Antibody recognition of phosphoribosyl-AMP cyclohydrolase

The target was phosphoribosyl-AMP cyclohydrolase, an enzyme of histidine biosynthesis.

Target sequence: MTAASGPAAASDPSCIRYDSRGLVPCVVQEWTTGEVLMLAYMNAESVRRTLETGTTWFFSRSRNEYWNKGATSGHFQKVRELRYDCDGDTLLAIVEQTGGACHTGDFTCFDGRWLSPPAGERPPFLARGSASAQPSVREK

The site centered on a helix spanning E45 to T53, the following loop at G54 and T55, and a loop and strand from G74 to R80, with P13 nearby. The binder was an antibody Fv.

Starting design: VH: QVQLQESGPGLVKPSQTLSLTCSFSGFSRSPSFLSLGWIRQPSGKGLEWLAYIFYDDVKRYNPSLKSRLTISKDTSKNQVSLKITSVTAADTAVYFCARFLFGAIYYWGQGTLVTVSS VL: DIQMTQSTSSLSASVGDRVTITCRASQRIGFSLAWYQQKPGKAVKLLIYYADDLYSGVPSRFSGSGSGTDYTLTISSLQQEDFATYFCQQSIDGLTTFGQGTKLEIK

A model of the two together, with the target as the first chain:
């Protein structure tokens, strides 16, 4: 059985499907830059604290404890949106990041960590529905 | 438009149970996905948080009142309810239904006055 | 519990004045601070959330500032409709608390 708490615990419309340990991964994306900052895990209480406080709360798998991102460093994540994916087994938190998001001090946990060569300068991201982001150009 | 509308008894005798209902509408998401709560205000006084109920039906209560409070949500009726047992004159207040998210209350009902009097 | 203190319970001002209302938390709450406006017979309105973010539809003459423990609501040019009671609120610890309110009255 892959559903941690079964269908009754994941209500429509929340549709959050926690794994067998009661966890769901959460991708954290920066509100202004669009950068992916980090990935961490939440349980149902972490989600409630995040919704209640507007700061990201995670559950540490290795320490078996809750942590509030920024409580020690002051590098809080102000939550602008909290979304779930199409089958509810991953969350997306869109945040305004204060300081670096990573415990290393970097802005993102992915800074400076390539398995492939850096691709160089990339163009700015486009919002969907602009003239240059038409569906006919990009098959969905 | 988002609307929260409280309904209550108006007058309740001491030692009885006060029951309040809030009907809500105009949210783009299903009522079962909402986190809602209750706030009260005695006449000429400040605001006091009573309870929240989260989208997954978990409840949080003001610790000073926890033993007397019960919050519930009926998503089939688009309602959230609060009961306060063993009321006294100190429970006389305007009671507000609230929609909370990210540390703020984005929508408030108009409030309903409940008077506790013999 | 985190106590929210609005040291001024009543403030008199005239239309056109710049008005500042203060709020202090008993411990650090960061940006987890909201401001509300209450008028008799009307629903309470959210003005500011996250300490300094203006809620949709709120006039730009309202602004919030502060971090840590000390917070301020400012009305840059007071209008007739702004005479009301203003409350601050926090919920960083899962226990929502409000300031006692500051009533803004016509001078």
């Amino acid at each position: 059985m892959t559903a941690a708490s079964g269908p009754a615990a994941a209500s429509d419309p929340s549709c959050i499907r926690y794994d067998s340990r009661g966890l769901v991964p959460c991708v954290v994306q920066e509100w202004t830059t669009g950068e992916v900052l980090m990935l961490a895990y939440m349980n149902a209480e972490s989600v409630r604290r995040t919704l209640e406080t507007g700061t990201t709360w995670f559950f540490s798998r290795s320490r078996n404890e809750y942590w509030n991102k920024g409580a020690t460093s002051g590098h809080f994540q102000k939550v602008r949106e909290l979304r779930y994916d199409c089958d509810g087994d991953t969350l997306l938190a869109i945040v305004e990041q204060t300081g670096g998001a990573c415990h290393t001090g970097d802005f993102t946990c992915f800074d400076g960590r390539w398995l492939s060569p850096p691709a160089g300068e990339r163009p700015p991201f486009l919002a969907r529905g602009s003239a240059s982001a038409q569906p006919s150009v990009r098959e969905k | 438009q988002v609307q929260l509308q409280e309904s209550g008894p108006g007058l309740v005798k001491p030692s009885q149970t006060l029951s309040l209902t809030c009907s809500f509408s105009g949210f783009s998401r299903s009522p079962s996905f909402l986190s809602l709560g209750w706030i009260r205000q005695p006449s000429g006084k400040g605001l006091e948080w009573l309870a929240y109920i989260f989208y997954d039906d978990v409840k949080r209560y003001n610790p000073s009142l926890k033993s007397r409070l019960t919050i519930s949500k009926d998503t089939s009726k688009n309602q959230v309810s609060l009961k306060i047992t063993s009321v006294t004159a100190a429970d006389t207040a305007v009671y507000f239904c609230a929609r909370f998210l990210f540390g703020a209350i984005y929508y408030w009902g108009q409030g309903t006055l409940v008077t506790v009097s013999s | 519990d985190i106590q929210m203190t609005q040291s001024t319970s009543s403030l008199s001002a005239s239309v056109g004045d710049r008005v500042t209302i203060t709020c202090r938390a008993s411990q650090r709450i960061g940006f987890s601070l909201a401001w509300y406006q209450q008028k008799p017979g009307k629903a309470v309105k959210l003005l500011i959330y996250y300490a300094d973010d203006l809620y949709s539809g709120v006039p730009s003459r309202f602004s919030g500032s502060g971090s840590g423990t000390d917070y301020t609501l400012t009305i840059s040019s007071l209008q007739q409709e702004d005479f009301a009671t203003y409350f601050c609120q926090q919920s960083i610890d899962g226990l929502t608390t409000f300031g006692q309110g500051t009533k803004l009255e016509i001078k």

Numbering runs sequentially along each chain. Binder residues are marked heavy or light, and all others belong to the target. Every complex was modeled, so structures and outcomes alike are predictions rather than measurements.

1. The first round made light I92→Y in CDR-L3, where isoleucine had grazed T53. Predicted affinity was lower, and the starting design remained the incumbent, the best so far. Tyrosine also only grazed T53, while light D53 came near the similarly charged E96, a possible source of repulsion.

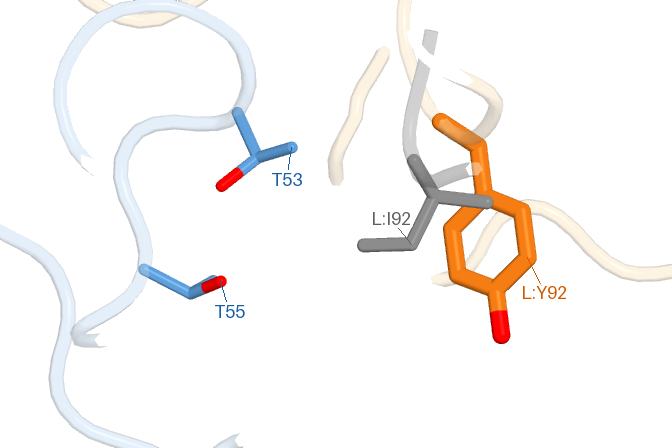
Light I92→Y beside T53 and T55, with the old side chain gray, the new one orange and target residues blue. Only one of the repeated predictions is pictured each time, with dashes for its possible hydrogen bonds; only those that persist from model to model count as bonds in the text.

2. Heavy G103→L replaced a CDR-H3 glycine whose backbone hydrogen-bonded to that of E52. The variant was predicted to bind far worse. It could not be placed reliably on the target, perhaps because so close a backbone approach left no room for leucine.

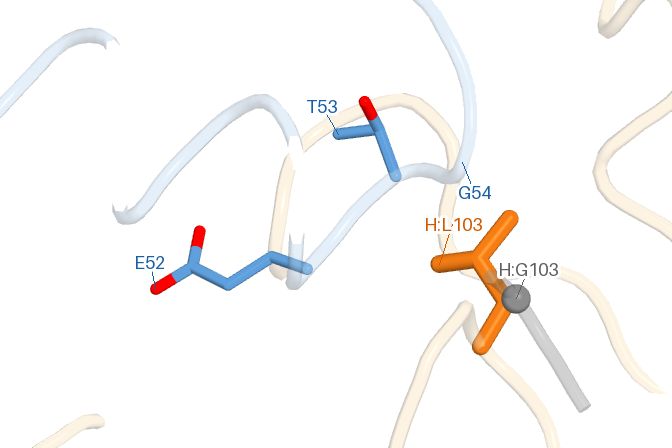
Heavy G103→L with E52, T53 and G54.

3. Light Y50→M removed a CDR-L2 ring that lay against G54, K78 and V79 and hydrogen-bonded to the G54 and V79 backbones. Predicted affinity was about the same, and the incumbent stayed. In a shifted pose, methionine touched G54 and made a backbone hydrogen bond with K78. Light F31 left T55, but light R28 reached T72, G74 and F76, possibly offsetting the losses.

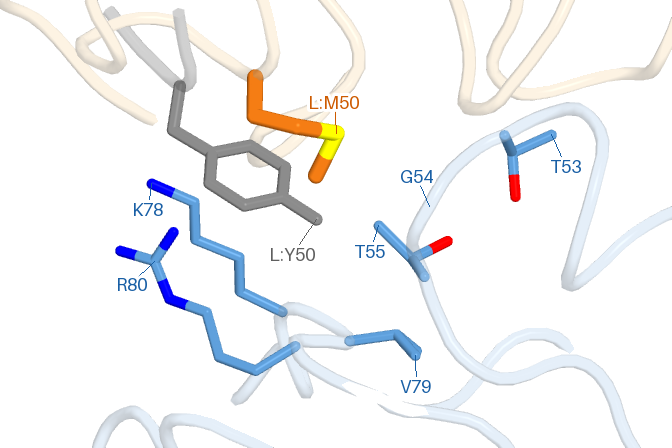
Light Y50→M among G54, K78, V79 and R80.

4. In CDR-H1, heavy F33→R replaced a phenylalanine resting on P13. Predicted binding hardly changed, and the substitution was dropped. Arginine only brushed A10, D12, C15 and Y84, while light Y50 gained contact with R80. The ring on P13 seemed dispensable.

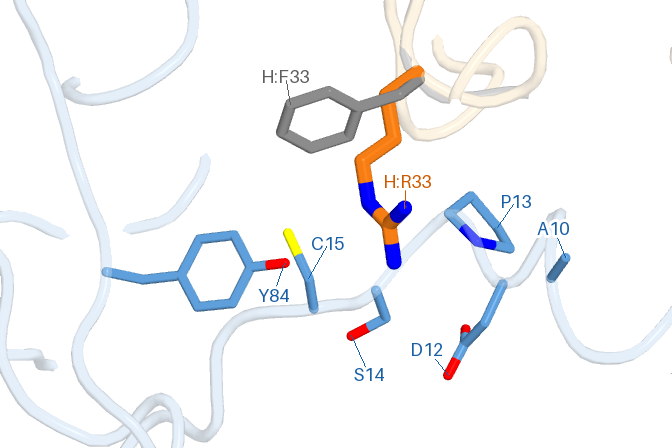
Heavy F33→R near A10, D12, P13, C15 and Y84.

5. Light S32→N lengthened a CDR-L1 side chain in faint contact with T53 and T55. The variant was predicted to bind much like the incumbent, which was retained. Asparagine hydrogen-bonded to the T53 backbone, a gain that may only have repaid the cost of shedding water.

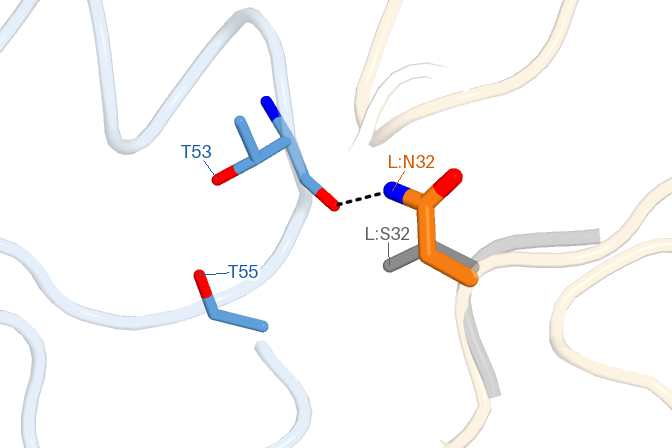
Light S32→N beside T53 and T55.

6. This round paired heavy I105→L, at a position without lasting target contact, with light I92→Y, where isoleucine skimmed T53. Predicted affinity stayed level, and neither was kept. The pose shifted, bringing tyrosine onto F76 and parting heavy R60 from the like charge of R49. Leucine made no stable contact, so it was unclear why the pair fared better than tyrosine alone.

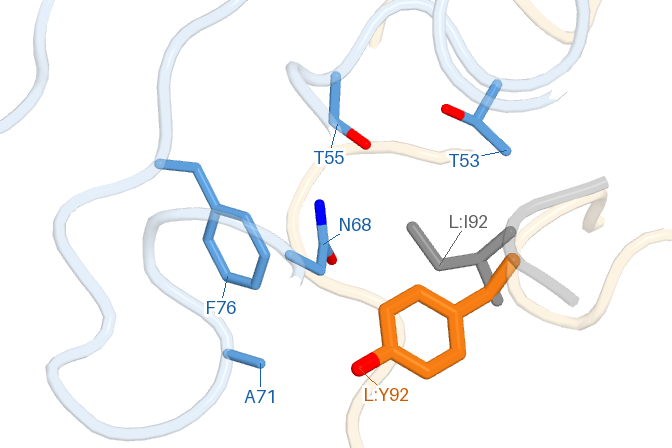
Light I92→Y with T53, T55 and F76.

7. Heavy F102→L altered a CDR-H3 residue that nestled against L51, G54 and V79 and shared a backbone hydrogen bond with L51. With predicted affinity essentially unchanged, the incumbent stood. Leucine preserved all these contacts, suggesting that a nonpolar side chain could serve without being aromatic.

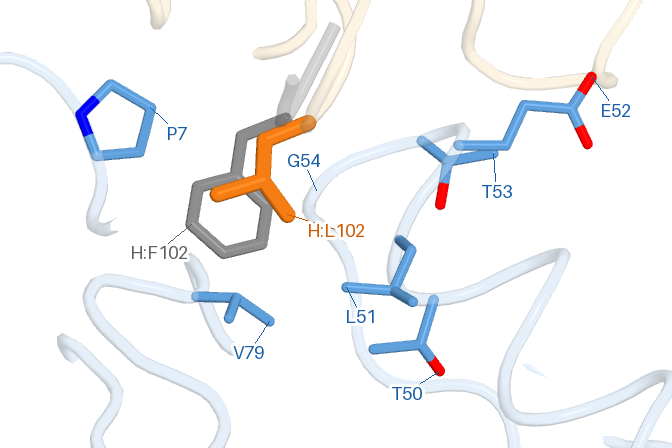
Heavy F102→L among L51, G54 and V79.

8. Light F31→E put an acid in place of a CDR-L1 ring covering T55, F76 and K78. The variant was predicted to bind worse and was discarded. Glutamate formed a salt bridge with K78, and light R28 and light Y50 added contacts, but these apparently did not make up for the lost packing.

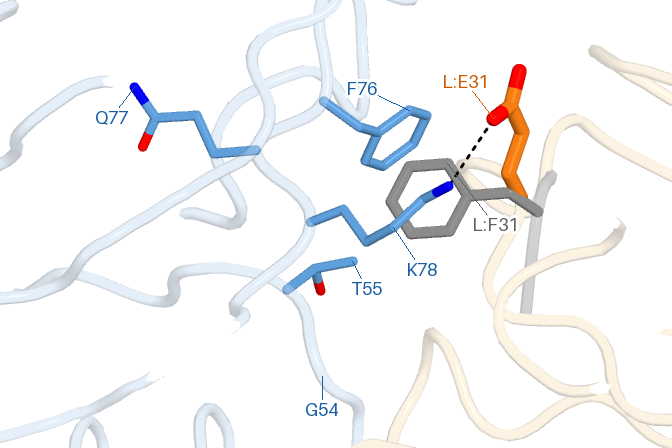
Light F31→E facing T55, F76 and K78.

9. Light G30→Y in CDR-L1 and light T96→Y in CDR-L3 enlarged two residues that had no persistent target contact. Predicted affinity was higher, and the pair entered the incumbent. Light Y30 lay on G74 and F76, and light Y96 hydrogen-bonded to the E52 backbone. Heavy Y52 also bonded to E52, while heavy F33 reached I16 and L51 and heavy Y55 left L51. A broader interface probably helped, though neither substitution was tested alone.

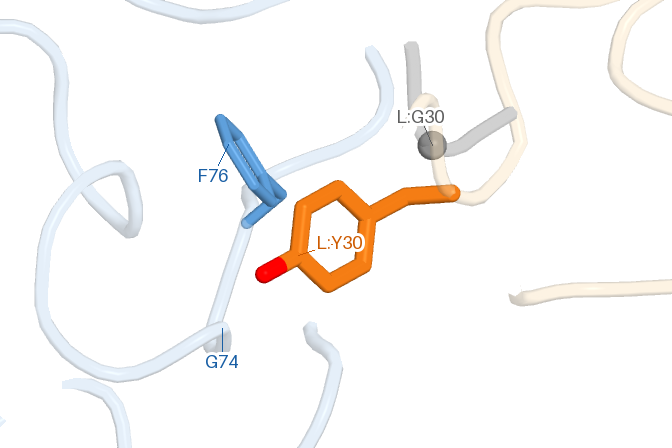
Light G30→Y with G74 and F76.

10. Heavy F54→D exchanged a CDR-H2 ring lying across R48 and E52 for a short acid. Predicted affinity was much lower, so phenylalanine stayed. No dependable pose emerged. Aspartate likely gave up the packing on the helix while bringing negative charge close to E52.

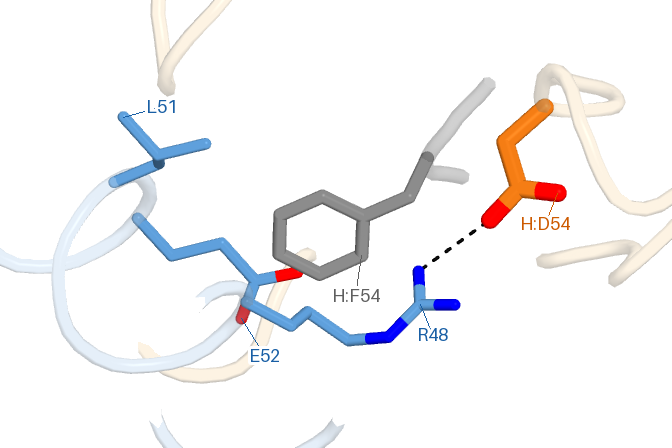
Heavy F54→D with R48, L51 and E52.

11. Heavy S28→T, at a CDR-H1 position not engaging the target, accompanied heavy F102→M at the L51, G54 and V79 patch. The pair was predicted to bind about equally well and was not adopted. Threonine remained unengaged, and methionine kept the packing and backbone bond, again suggesting tolerance for nonpolar replacements. Elsewhere, heavy S32 hydrogen-bonded to D12 and heavy F33 lost I16.

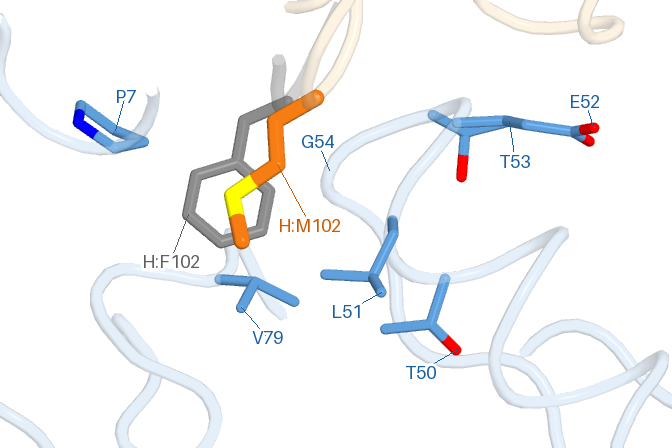
Heavy F102→M among L51, G54 and V79.

12. Heavy Y52→R replaced a CDR-H2 tyrosine that leaned on E52 and hydrogen-bonded to it. Predicted to bind better, this variant became the incumbent. Arginine kept the packing and formed a salt bridge with E52, plausibly a better match for the carboxylate than a neutral hydroxyl. Heavy L34 also met P13, while heavy F33 left I16 and L51.

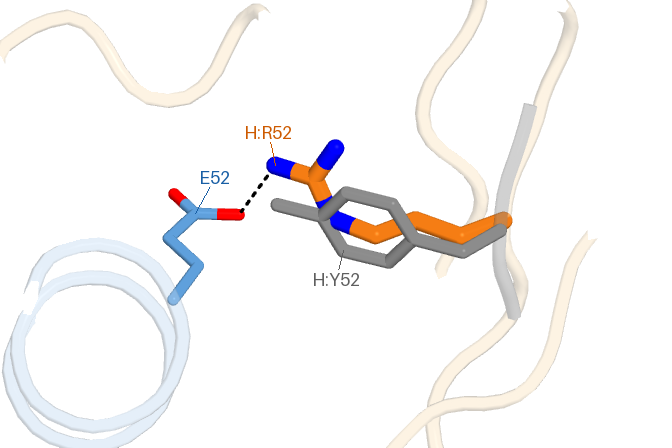
Heavy Y52→R beside E52.

13. Heavy R29→F changed a CDR-H1 arginine that rested against A10. The result was a far lower predicted affinity, and arginine was retained. Phenylalanine found no lasting contact, and the pose moved. Heavy R52 and heavy F54 lost their packing on E52, and heavy L34 left P13. These losses probably outweighed new contacts with L51 and T53.

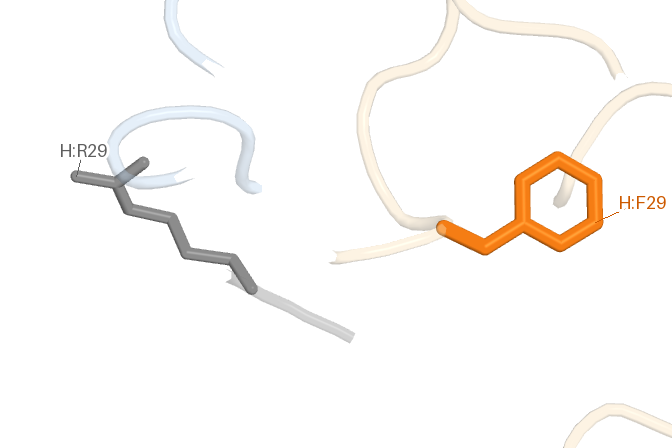
Heavy R29→F, with the old binder superimposed on the new pose and no target residue near enough to draw.

14. Heavy F102→H placed histidine where phenylalanine met L51, G54 and V79. This variant was predicted to bind much worse and was set aside. Only packing on L51 survived, without the backbone hydrogen bond. Since leucine and methionine had been tolerated, histidine's polarity was the likely cause.

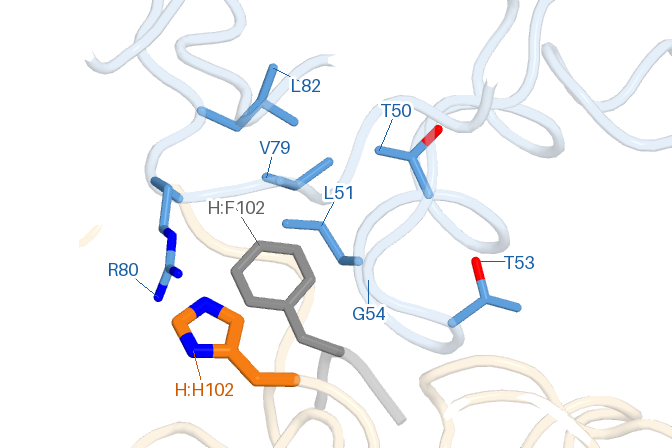
Heavy F102→H with L51, G54, V79 and L82.

15. Heavy Y55→V shortened a CDR-H2 residue touching P13, while light Y50→D removed the tyrosine on G54, K78 and V79. Predicted affinity was far lower, leaving the incumbent in place. The complex could not be modeled with confidence. Aspartate may have suited the backbone carbonyls poorly where methionine had been tolerated, but either substitution could have been responsible.

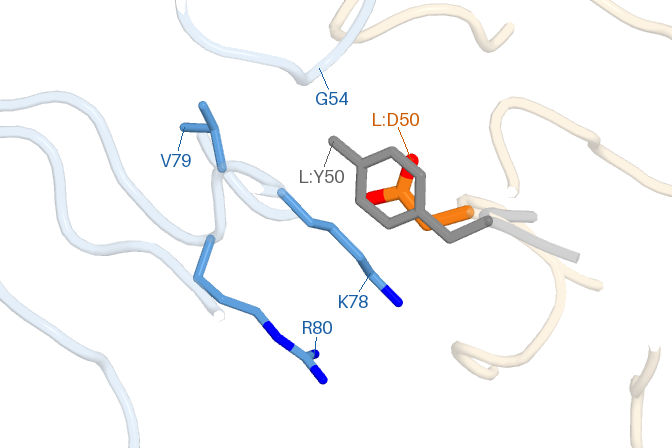
Light Y50→D with G54, K78, V79 and R80.

16. Light S91→G removed a CDR-L3 side chain at the fringe of E52 and T53. Predicted affinity was higher, and the substitution was carried forward. Glycine touched the same residues just as lightly, so the contacts did not explain the gain. Extra room or loop flexibility may have contributed.

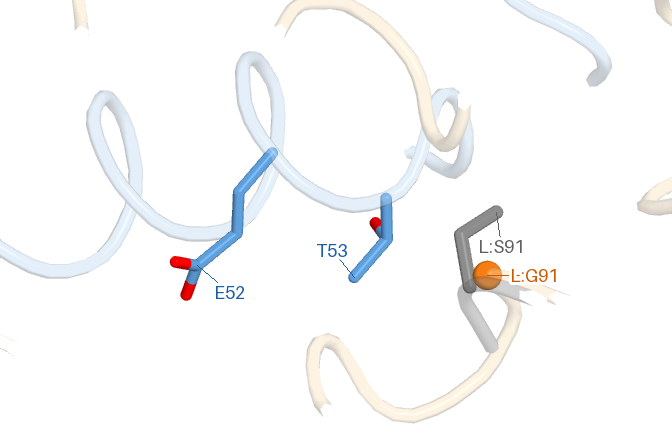
Light S91→G beside E52 and T53.

The best design combined heavy Y52→R with light G30→Y, light S91→G and light T96→Y. It was predicted to bind far better than the start, with a confidently modeled interface.

Final design: VH: QVQLQESGPGLVKPSQTLSLTCSFSGFSRSPSFLSLGWIRQPSGKGLEWLARIFYDDVKRYNPSLKSRLTISKDTSKNQVSLKITSVTAADTAVYFCARFLFGAIYYWGQGTLVTVSS VL: DIQMTQSTSSLSASVGDRVTITCRASQRIYFSLAWYQQKPGKAVKLLIYYADDLYSGVPSRFSGSGSGTDYTLTISSLQQEDFATYFCQQGIDGLYTFGQGTKLEIK

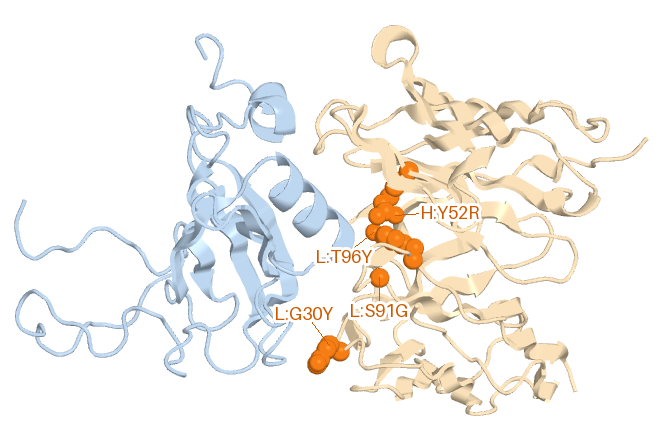
The final complex, with the target pale blue, the binder pale orange and side chains that differ from the start as orange spheres.

Along the target helix, the predictions favored complementary charges around an aromatic ring: heavy R52 and heavy R60 at E52, heavy R60 also at E45, heavy D56 at R48, and heavy F54 across R48 and E52. At the helix end, they favored backbone hydrogen bonds to L51 and E52, made by a nonpolar residue at heavy 102 and glycine at heavy 103. In the light chain, the preferred design spread rings at 30, 31 and 50 over the G74 to V79 surface, although methionine could serve at light 50. It also paired light D53 with R80, reached the E52 backbone with light Y96, and had glycine at light 91.

The predictions argued against acids at heavy 54 or light 31, histidine at heavy 102, bulk at heavy 103 and phenylalanine in place of heavy R29. A new salt bridge accompanied higher predicted affinity where packing was preserved, and lower where packing was surrendered.